The target is a bacterial Imm33-like domain-containing protein: MTTDQRLIANRFSVDPVPPCEGAEIGVARNVRDDLWPVNGMRHPVTDGVAGWYIWAGETLSNASDFFVPLHVRHLREWCPVVFPYLALPPGWRFLLAPGYEDVWYDGDLLRPGIE

The starting binder is a nanobody, numbered sequentially along its chain: EVQLVESGGGLVQPGGSLRLSCAASGFSIFFYNMYWVRQAPGKGLEWVSEIGPPLFTLKYADSVEGRFTISRDNAKNTLYLQMNSLRPEDTAVYYCAKGNDPGGGDDDDFDSRGQGTLVTVSS

Predicted complex (target, then binder):
């Protein structure tokens, strides 16, 4: 767990859940397009999966090829701004833009099969 | 090795309910569209429902909408189908299936499906 991840967890008073080094996350290709805001939401952790979905822009696409699996270690190249938030536990969300941060809990992410 | 194991089928009277489960292994359902499809006796395969990542986008065949609910539990790597108000025409072998592309898709292809679980709706 990085120092920045620890600082973010402390700031929001959560017990951090750092992603496993080799775990995968779902990342939209558009995070590389200099779009804002950048969004993240964390579902439950499972074996080999860190639970994150991360995308850029105001619209979450329903296209099935919008997200791709990416190892957490490669996210530093694709979208470095989100890396400090990756230890937020399951159920947490973030929205980041220049000069703006929103981090909140969404318990619906922890419930099976809920829209 | 991708495996899908359906369970929860059985004999039920019209108007009854069943909950089907599909235990997945060899891949994480987190990244894929997951489907329920069915095959009635003497008929072809019929798409019933699908659920896509990441917001669990839900789609249903017109014949089941309002009666069936698809869901997933990513932590247990398990897909569910809650079937309510069952009718004799719902009698079929039900299969779960894994989509082809990580991240999901509007693609109709099914790479893998299980052996199925039989649902019989009869008086």
């Amino acid at each position: 767990m990085t120092t920045d991840q620890r600082l973010i967890a402390n700031r929001f008073s959560v017990d951090p859940v750092p992603p496993c080094e080799g775990a995968e996350i779902g990342v939209a290709r558009n995070v590389r397009d200099d779009l804002w805001p950048v969004n993240g939401m964390r579902h439950p952790v499972t074996d080999g999966v860190a639970g994150w979905y991360i995308w850029a822009g105001e619209t979450l696409s329903n296209a099935s090829d919008f997200f791709v699996p990416l190892h957490v270690r490669h996210l530093r190249e694709w979208c470095p701004v989100v890396f400090p938030y990756l230890a937020l536990p399951p159920g947490w969300r973030f929205l980041l833009a220049p000069g703006y941060e929103d981090v909140w809990y969404d318990g619906d992410l922890l419930r099976p099969g809920i829209e | 090795e991708v495996q899908l194991v359906e369970s929860g089928g059985g004999l039920v009277q019209p108007g009854g309910s069943l909950r089907l489960s599909c235990a997945a292994s060899g891949f994480s359902i987190f990244f894929y569209n997951m489907y329920w499809v069915r095959q009635a006796p003497g008929k072809g395969l019929e798409w019933v429902s699908e659920i896509g990542p990441p917001l669990f986008t839900l789609k249903y065949a017109d014949s089941v909408e309002g009666r069936f609910t698809i869901s997933r539990d990513n932590a247990k790597n398990t897909l569910y189908l809650q079937m309510n108000s069952l009718r004799p025409e719902d009698t079929a072998v039900y299969y779960c299936a894994k989509g082809n592309d990580p991240g999901g898709g509007d693609d109709d292809d099914f790479d893998s499906r299980g052996q199925g679980t039989l649902v019989t709706v009869s008086s």

All structures and binding outcomes here come from prediction rather than measurement.

Problem: What happens when the binder changes phenylalanine 30 to serine in CDR1 and glycine 103 to arginine in CDR3?

Solution: Predicted affinity decreases. In the parent sequence, Phe30 rests against target His43, Val49, Gly51 and Tyr53, with a backbone hydrogen bond to that tyrosine, while Gly103 only grazes the target. The mutant has no reliable pose. Losing the ring is a plausible cause, though arginine may contribute. Both mutations are dropped.

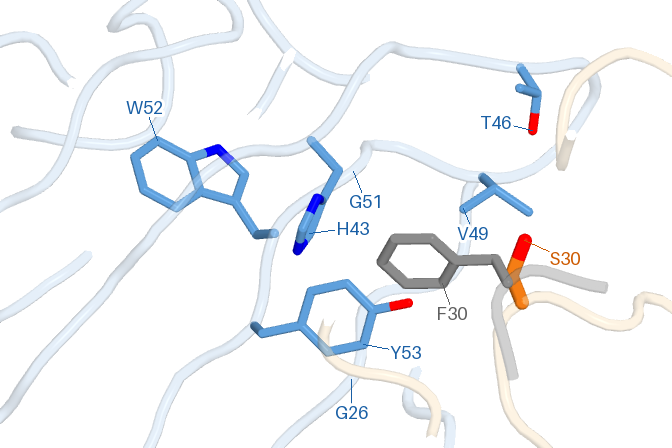
Phenylalanine 30 (gray) to serine (orange), with target residues including His43, Val49 and Tyr53 in blue. Here and below, any dashes link polar atoms that lie close in one sampled model; the text counts only contacts that most of the models share.

Problem: What does mutating glycine 105 to alanine do in the binder's CDR3?

Solution: Predicted affinity is about the same, so the parent sequence stays. Gly105 brushes target Ser64 and alanine makes no lasting contact, suggesting that little depends on this touch.

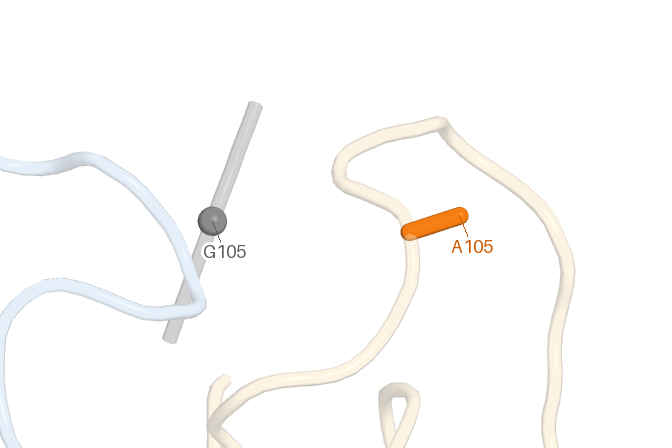
Glycine 105 to alanine, with the old binder overlaid on the new pose.

Problem: How does the binder fare with proline 53 to valine in CDR2?

Solution: It is predicted to bind better and becomes the parent sequence. The local contacts do not explain why: Pro53 packs against target Tyr53, which valine only skims. Elsewhere, binder Asp106 gains a hydrogen bond to target Asn62, so the benefit may be indirect.

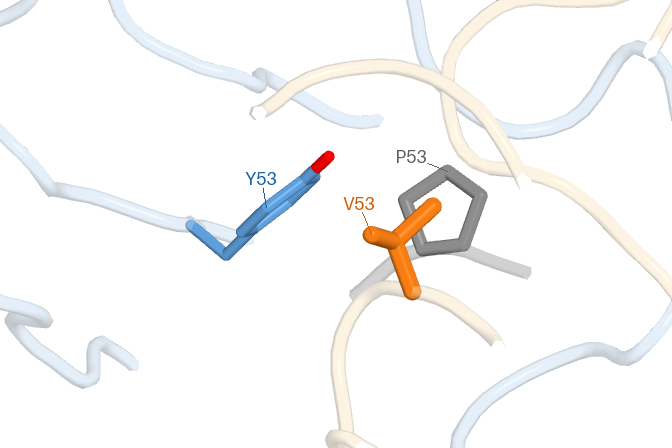
Proline 53 to valine, beside target Tyr53.

Problem: What about phenylalanine 31 to methionine in CDR1, with aspartate 106 to histidine in CDR3?

Solution: The calculation strongly disfavors this design, and it is discarded. Binder Phe31 normally lies across target Glu24, Ile25, Gly26, Val49 and Pro69, while binder Asp106 hydrogen-bonds to target Asn62. With both replaced, no dependable pose emerges, and either loss could be responsible.

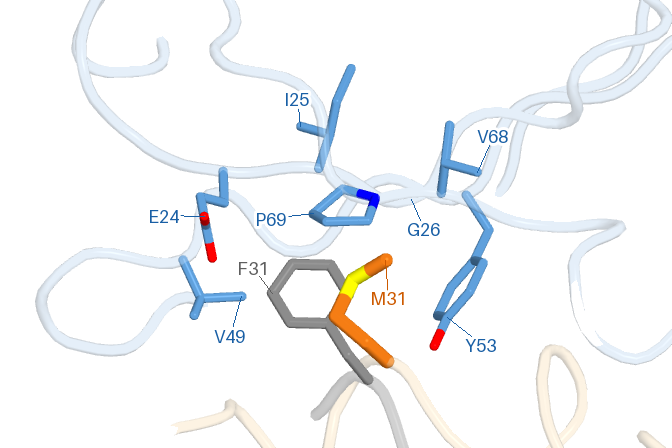
Phenylalanine 31 to methionine, near target Glu24, Ile25, Gly26, Val49 and Pro69.

Problem: What if the binder takes phenylalanine 31 to isoleucine and glycine 103 to alanine?

Solution: A weaker binder is expected, and the parent sequence stands. The pose shifts, placing Ile31 against target Phe67, Val68 and Pro69, while Ala103 makes no steady contact. Binder Phe30 trades target His43 and Gly51 for Glu24 and Ile25, and binder Leu55 leaves target Leu60. A new salt bridge from binder Arg19 to target Glu115 apparently cannot make up for the rearrangement.

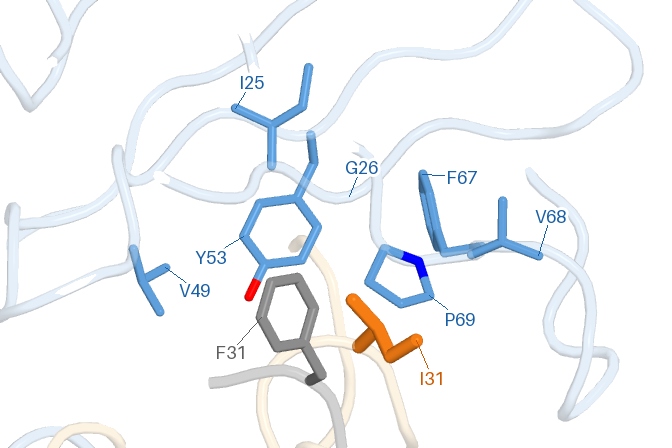
Phenylalanine 31 to isoleucine, with target Phe67, Val68 and Pro69.

Problem: How does the binder respond to phenylalanine 31 to serine alone?

Solution: Predicted affinity decreases sharply, so Phe31 stays. The mutant cannot be placed with confidence. A small, polar serine probably leaves bare the surface that the ring covers, including target Val49 and Pro69.

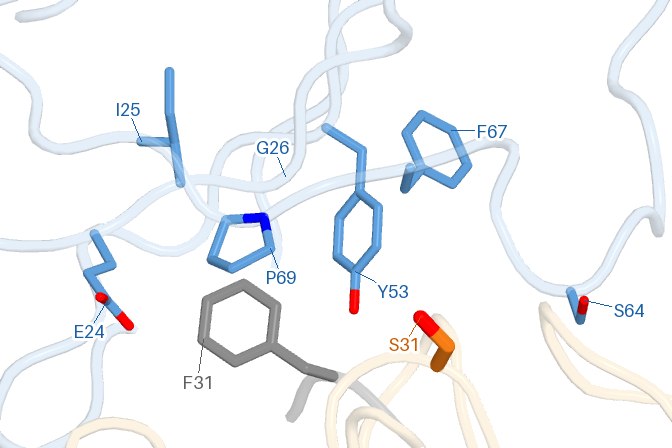
Phenylalanine 31 to serine, near target Glu24, Ile25, Gly26 and Pro69.

Problem: Next door in CDR1, what does phenylalanine 30 to valine do?

Solution: This mutation is predicted to destabilize the complex greatly and is not kept. No trustworthy pose remains. Valine is hydrophobic, but likely too short to span the patch between target His43, Val49 and Tyr53.

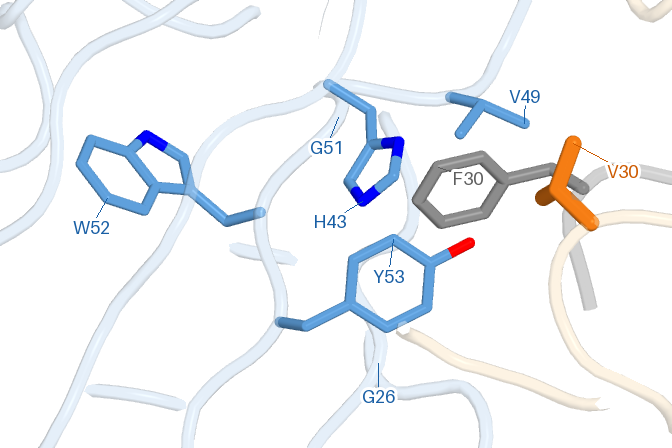
Phenylalanine 30 to valine, among target His43, Val49, Gly51 and Tyr53.

Problem: In CDR2, what comes of valine 53 to arginine with proline 54 to leucine?

Solution: The design is predicted to bind far worse and is set aside. Binder Val53 hardly meets the target, but Pro54 nestles against target Met41, Tyr53, Leu60 and Phe67 and makes a backbone hydrogen bond to His43. The mutant's pose is uncertain. Leucine may disturb a turn shaped by proline, or arginine may bring unwelcome bulk and charge to this largely nonpolar patch.

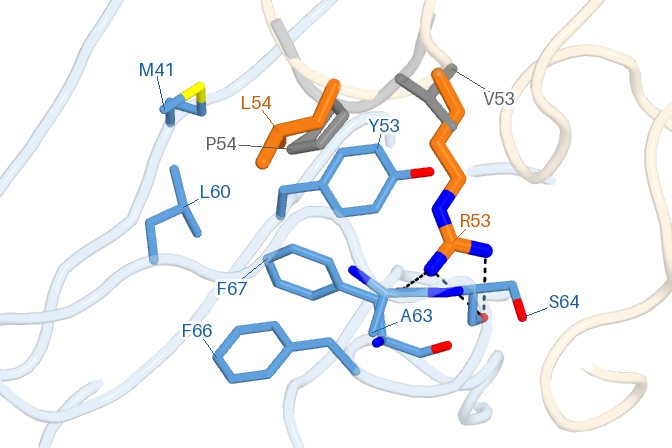
Valine 53 to arginine and proline 54 to leucine, with target Met41, Tyr53, Leu60 and Phe67.

Problem: What if the binder combines phenylalanine 30 to methionine, phenylalanine 31 to tyrosine and aspartate 108 to methionine?

Solution: A much weaker binder is expected, and none of these mutations is retained. There is no convincing pose. Because Asp108 in CDR3 only grazes target Ser64, the changes to the two well-packed rings are likelier causes, though this design cannot separate them.

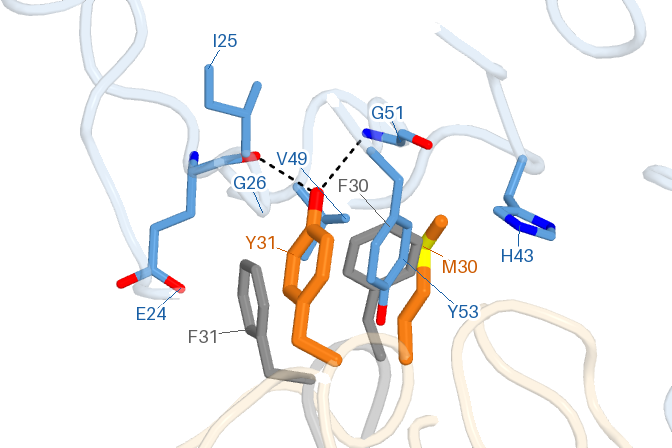
Phenylalanine 30 to methionine and phenylalanine 31 to tyrosine, near target Ile25, His43, Val49 and Tyr53.

Problem: What does the binder's phenylalanine 31 to tyrosine do by itself?

Solution: Predicted affinity decreases steeply, leaving the parent sequence in place. Tyrosine adds only a hydroxyl, yet the pose becomes unreliable. The site around target Ile25, Gly26 and Val49 may lack the room or the hydrogen-bond partner that this group needs.

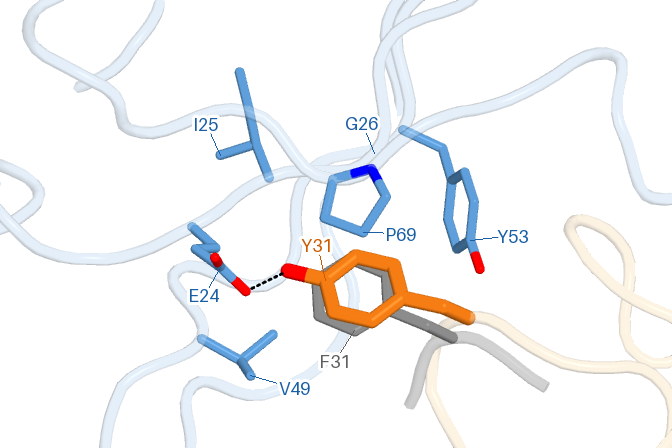
Phenylalanine 31 to tyrosine, beside target Glu24, Ile25, Gly26, Val49 and Pro69.

Problem: How does phenylalanine 30 to isoleucine affect the binder?

Solution: It is heavily disfavored by the calculation, and Phe30 is retained. Although larger than valine, isoleucine also yields no credible pose. A branched side chain seems a poor substitute for a flat ring against target His43 and Tyr53.

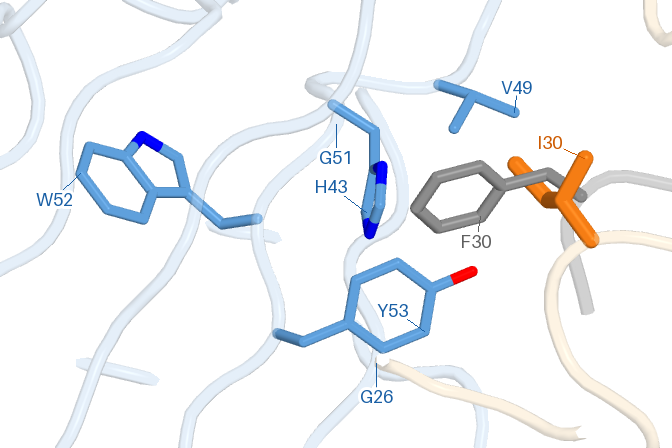
Phenylalanine 30 to isoleucine, among target His43, Val49, Gly51 and Tyr53.

Problem: What follows from the binder mutations phenylalanine 31 to asparagine, isoleucine 51 to threonine and aspartate 106 to glutamate?

Solution: Together they are predicted to destabilize the complex severely, and all are dropped. No clear pose is found. Polar asparagine probably cannot replace the ring's packing, and the longer glutamate may upset hydrogen bonds to target Asn62. Ile51 in CDR2 has no steady target contact but could support the fold.

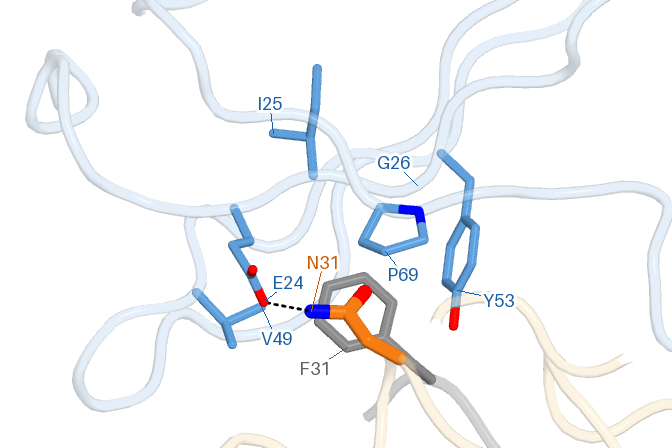
Phenylalanine 31 to asparagine, near target Glu24, Ile25, Gly26, Val49 and Pro69.

Problem: What about glycine 52 to isoleucine in CDR2, plus asparagine 100 to serine and glycine 104 to aspartate in CDR3?

Solution: Predicted affinity increases, and all three enter the parent sequence. Their own contacts explain little: Ile52 has no stable partner, Ser100 brushes target Ser64, and Asp104 gives up glycine's light touch on target Ala63 and Ser64. The pose shifts, however, bringing binder Val53 against target Tyr53 and binder Pro54 against target Trp55. This packing may outweigh the contacts lost with target Met41 and Leu60 and the broken hydrogen bond from binder Asp101 to target Ser64. No single mutation can be credited.

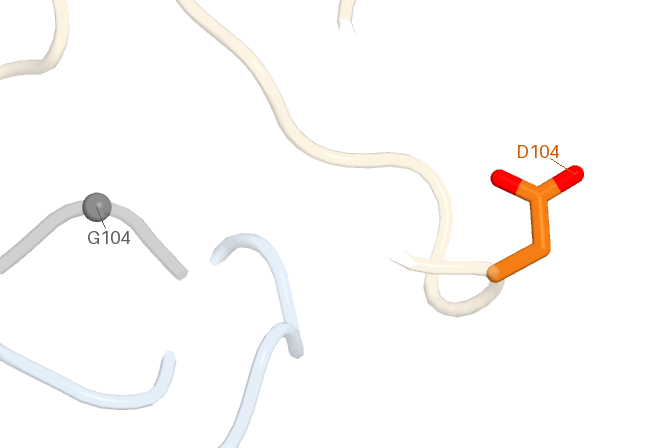
Glycine 104 to aspartate, with the old binder overlaid on the new pose.

Problem: How does the binder handle threonine 57 to phenylalanine, aspartate 101 to tyrosine and glycine 103 to leucine?

Solution: Predicted affinity is essentially unchanged, and the parent sequence is kept. Phe57 in CDR2 reaches target Ile114, and binder Pro54 regains target Met41, but Tyr101 and Leu103 in CDR3 find no lasting partners. Extra hydrophobic bulk here appears to bring no net benefit.

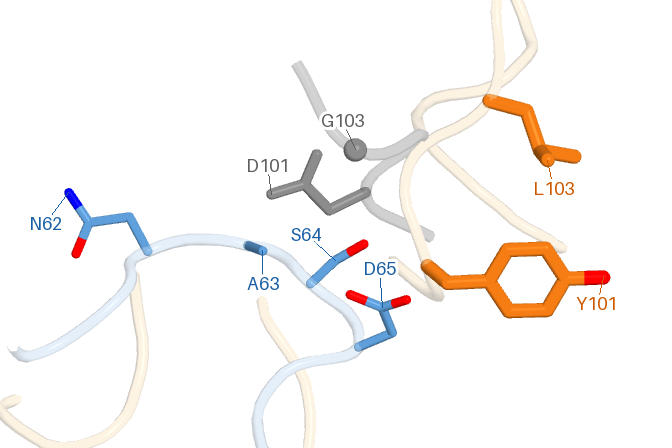
Aspartate 101 to tyrosine and glycine 103 to leucine, with target Asn62, Ala63, Ser64 and Asp65.

Problem: What happens on reverting the binder's valine 53 to proline and aspartate 104 to glycine?

Solution: The calculation has no clear preference, so neither reversion is adopted. Proline, like valine, sits against target Tyr53, and Gly104 skims target Asn62, Ala63 and Ser64. CDR3 gains hydrogen bonds to target Asn62 and Ser64 and packing on Pro69, while binder Pro54 loses target Trp55. These changes may roughly cancel.

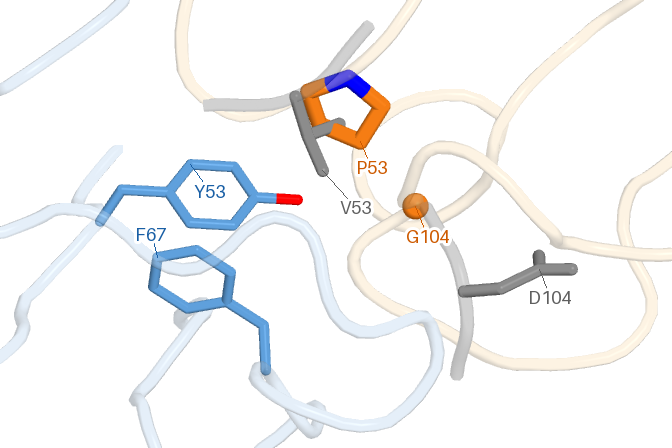
Valine 53 to proline and aspartate 104 to glycine, with target Tyr53 and Phe67.

Problem: What if the binder pairs valine 53 to proline with proline 102 to alanine in CDR3?

Solution: This design is expected to be a stronger binder, and both mutations are kept. Pro53 preserves the packing against target Tyr53, and Ala102 lightly touches target Asp65, where Pro102 has no steady contact in the parent sequence. Binder Pro54 recovers target Met41, while target Ser64 gains packing from binder Asn33 and a backbone hydrogen bond from binder Ser100. Removing a proline may let CDR3 settle against this target loop, but neither mutation is tested alone in this parent sequence.

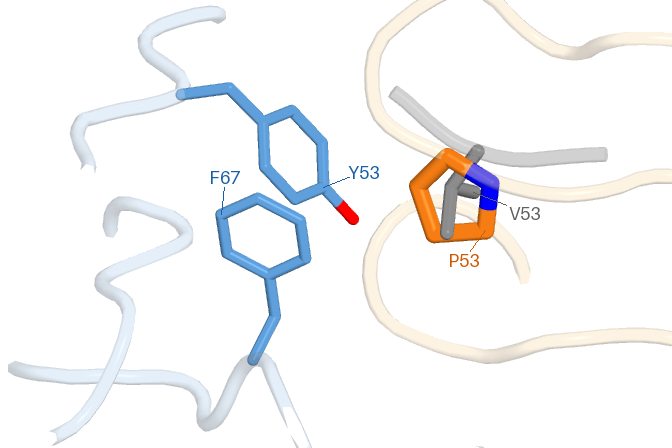
Valine 53 to proline, beside target Tyr53 and Phe67.

That design is the best overall and is predicted to bind far better than the starting nanobody. It carries glycine 52 to isoleucine, asparagine 100 to serine, proline 102 to alanine and glycine 104 to aspartate, with its original Pro53 restored.

Its sequence is: EVQLVESGGGLVQPGGSLRLSCAASGFSIFFYNMYWVRQAPGKGLEWVSEIIPPLFTLKYADSVEGRFTISRDNAKNTLYLQMNSLRPEDTAVYYCAKGSDAGDGDDDDFDSRGQGTLVTVSS

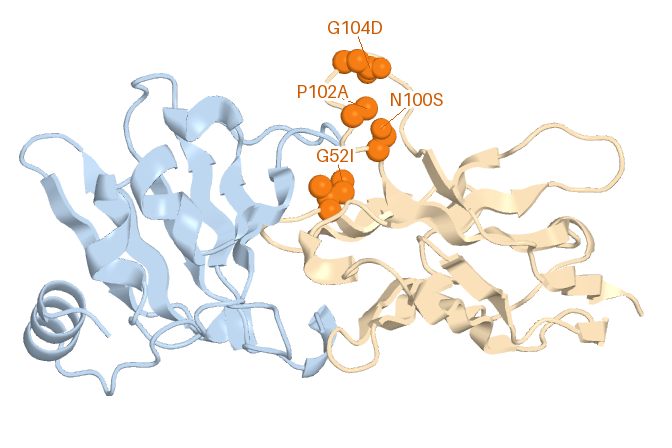
The final complex, with the target in pale blue, the binder in pale orange and side chains that differ from the start as orange spheres.

For this target, the predictions favor phenylalanine at binder positions 30 and 31. The first covers target His43, Val49, Gly51 and Tyr53, and the second covers Glu24 through Gly26, Val49 and Pro69. They also favor a nonpolar CDR2, with Pro54 against target Met41, Tyr53, Trp55, Leu60 and Phe67. Binder Leu55 and Phe56 extend that packing, and position 53 accepts a compact proline or valine.

Polar contacts complete the confidently modelled final interface. Binder Ser100 hydrogen-bonds to target Ser64 and Asp65, binder Asn33 to target Asn62, and binder Asp101 to target Arg29, while framework Arg72 forms a salt bridge with target Glu115. Small side chains at binder positions 100 and 102 are favored in combination with other mutations, as is Ile52, which ends up against target Asn62.

The predictions argue against replacing either Phe30 or Phe31, even with tyrosine at 31, and against pairing arginine at 53 with leucine at 54. Adding bulk at 57, 101 and 103 together offers no predicted gain.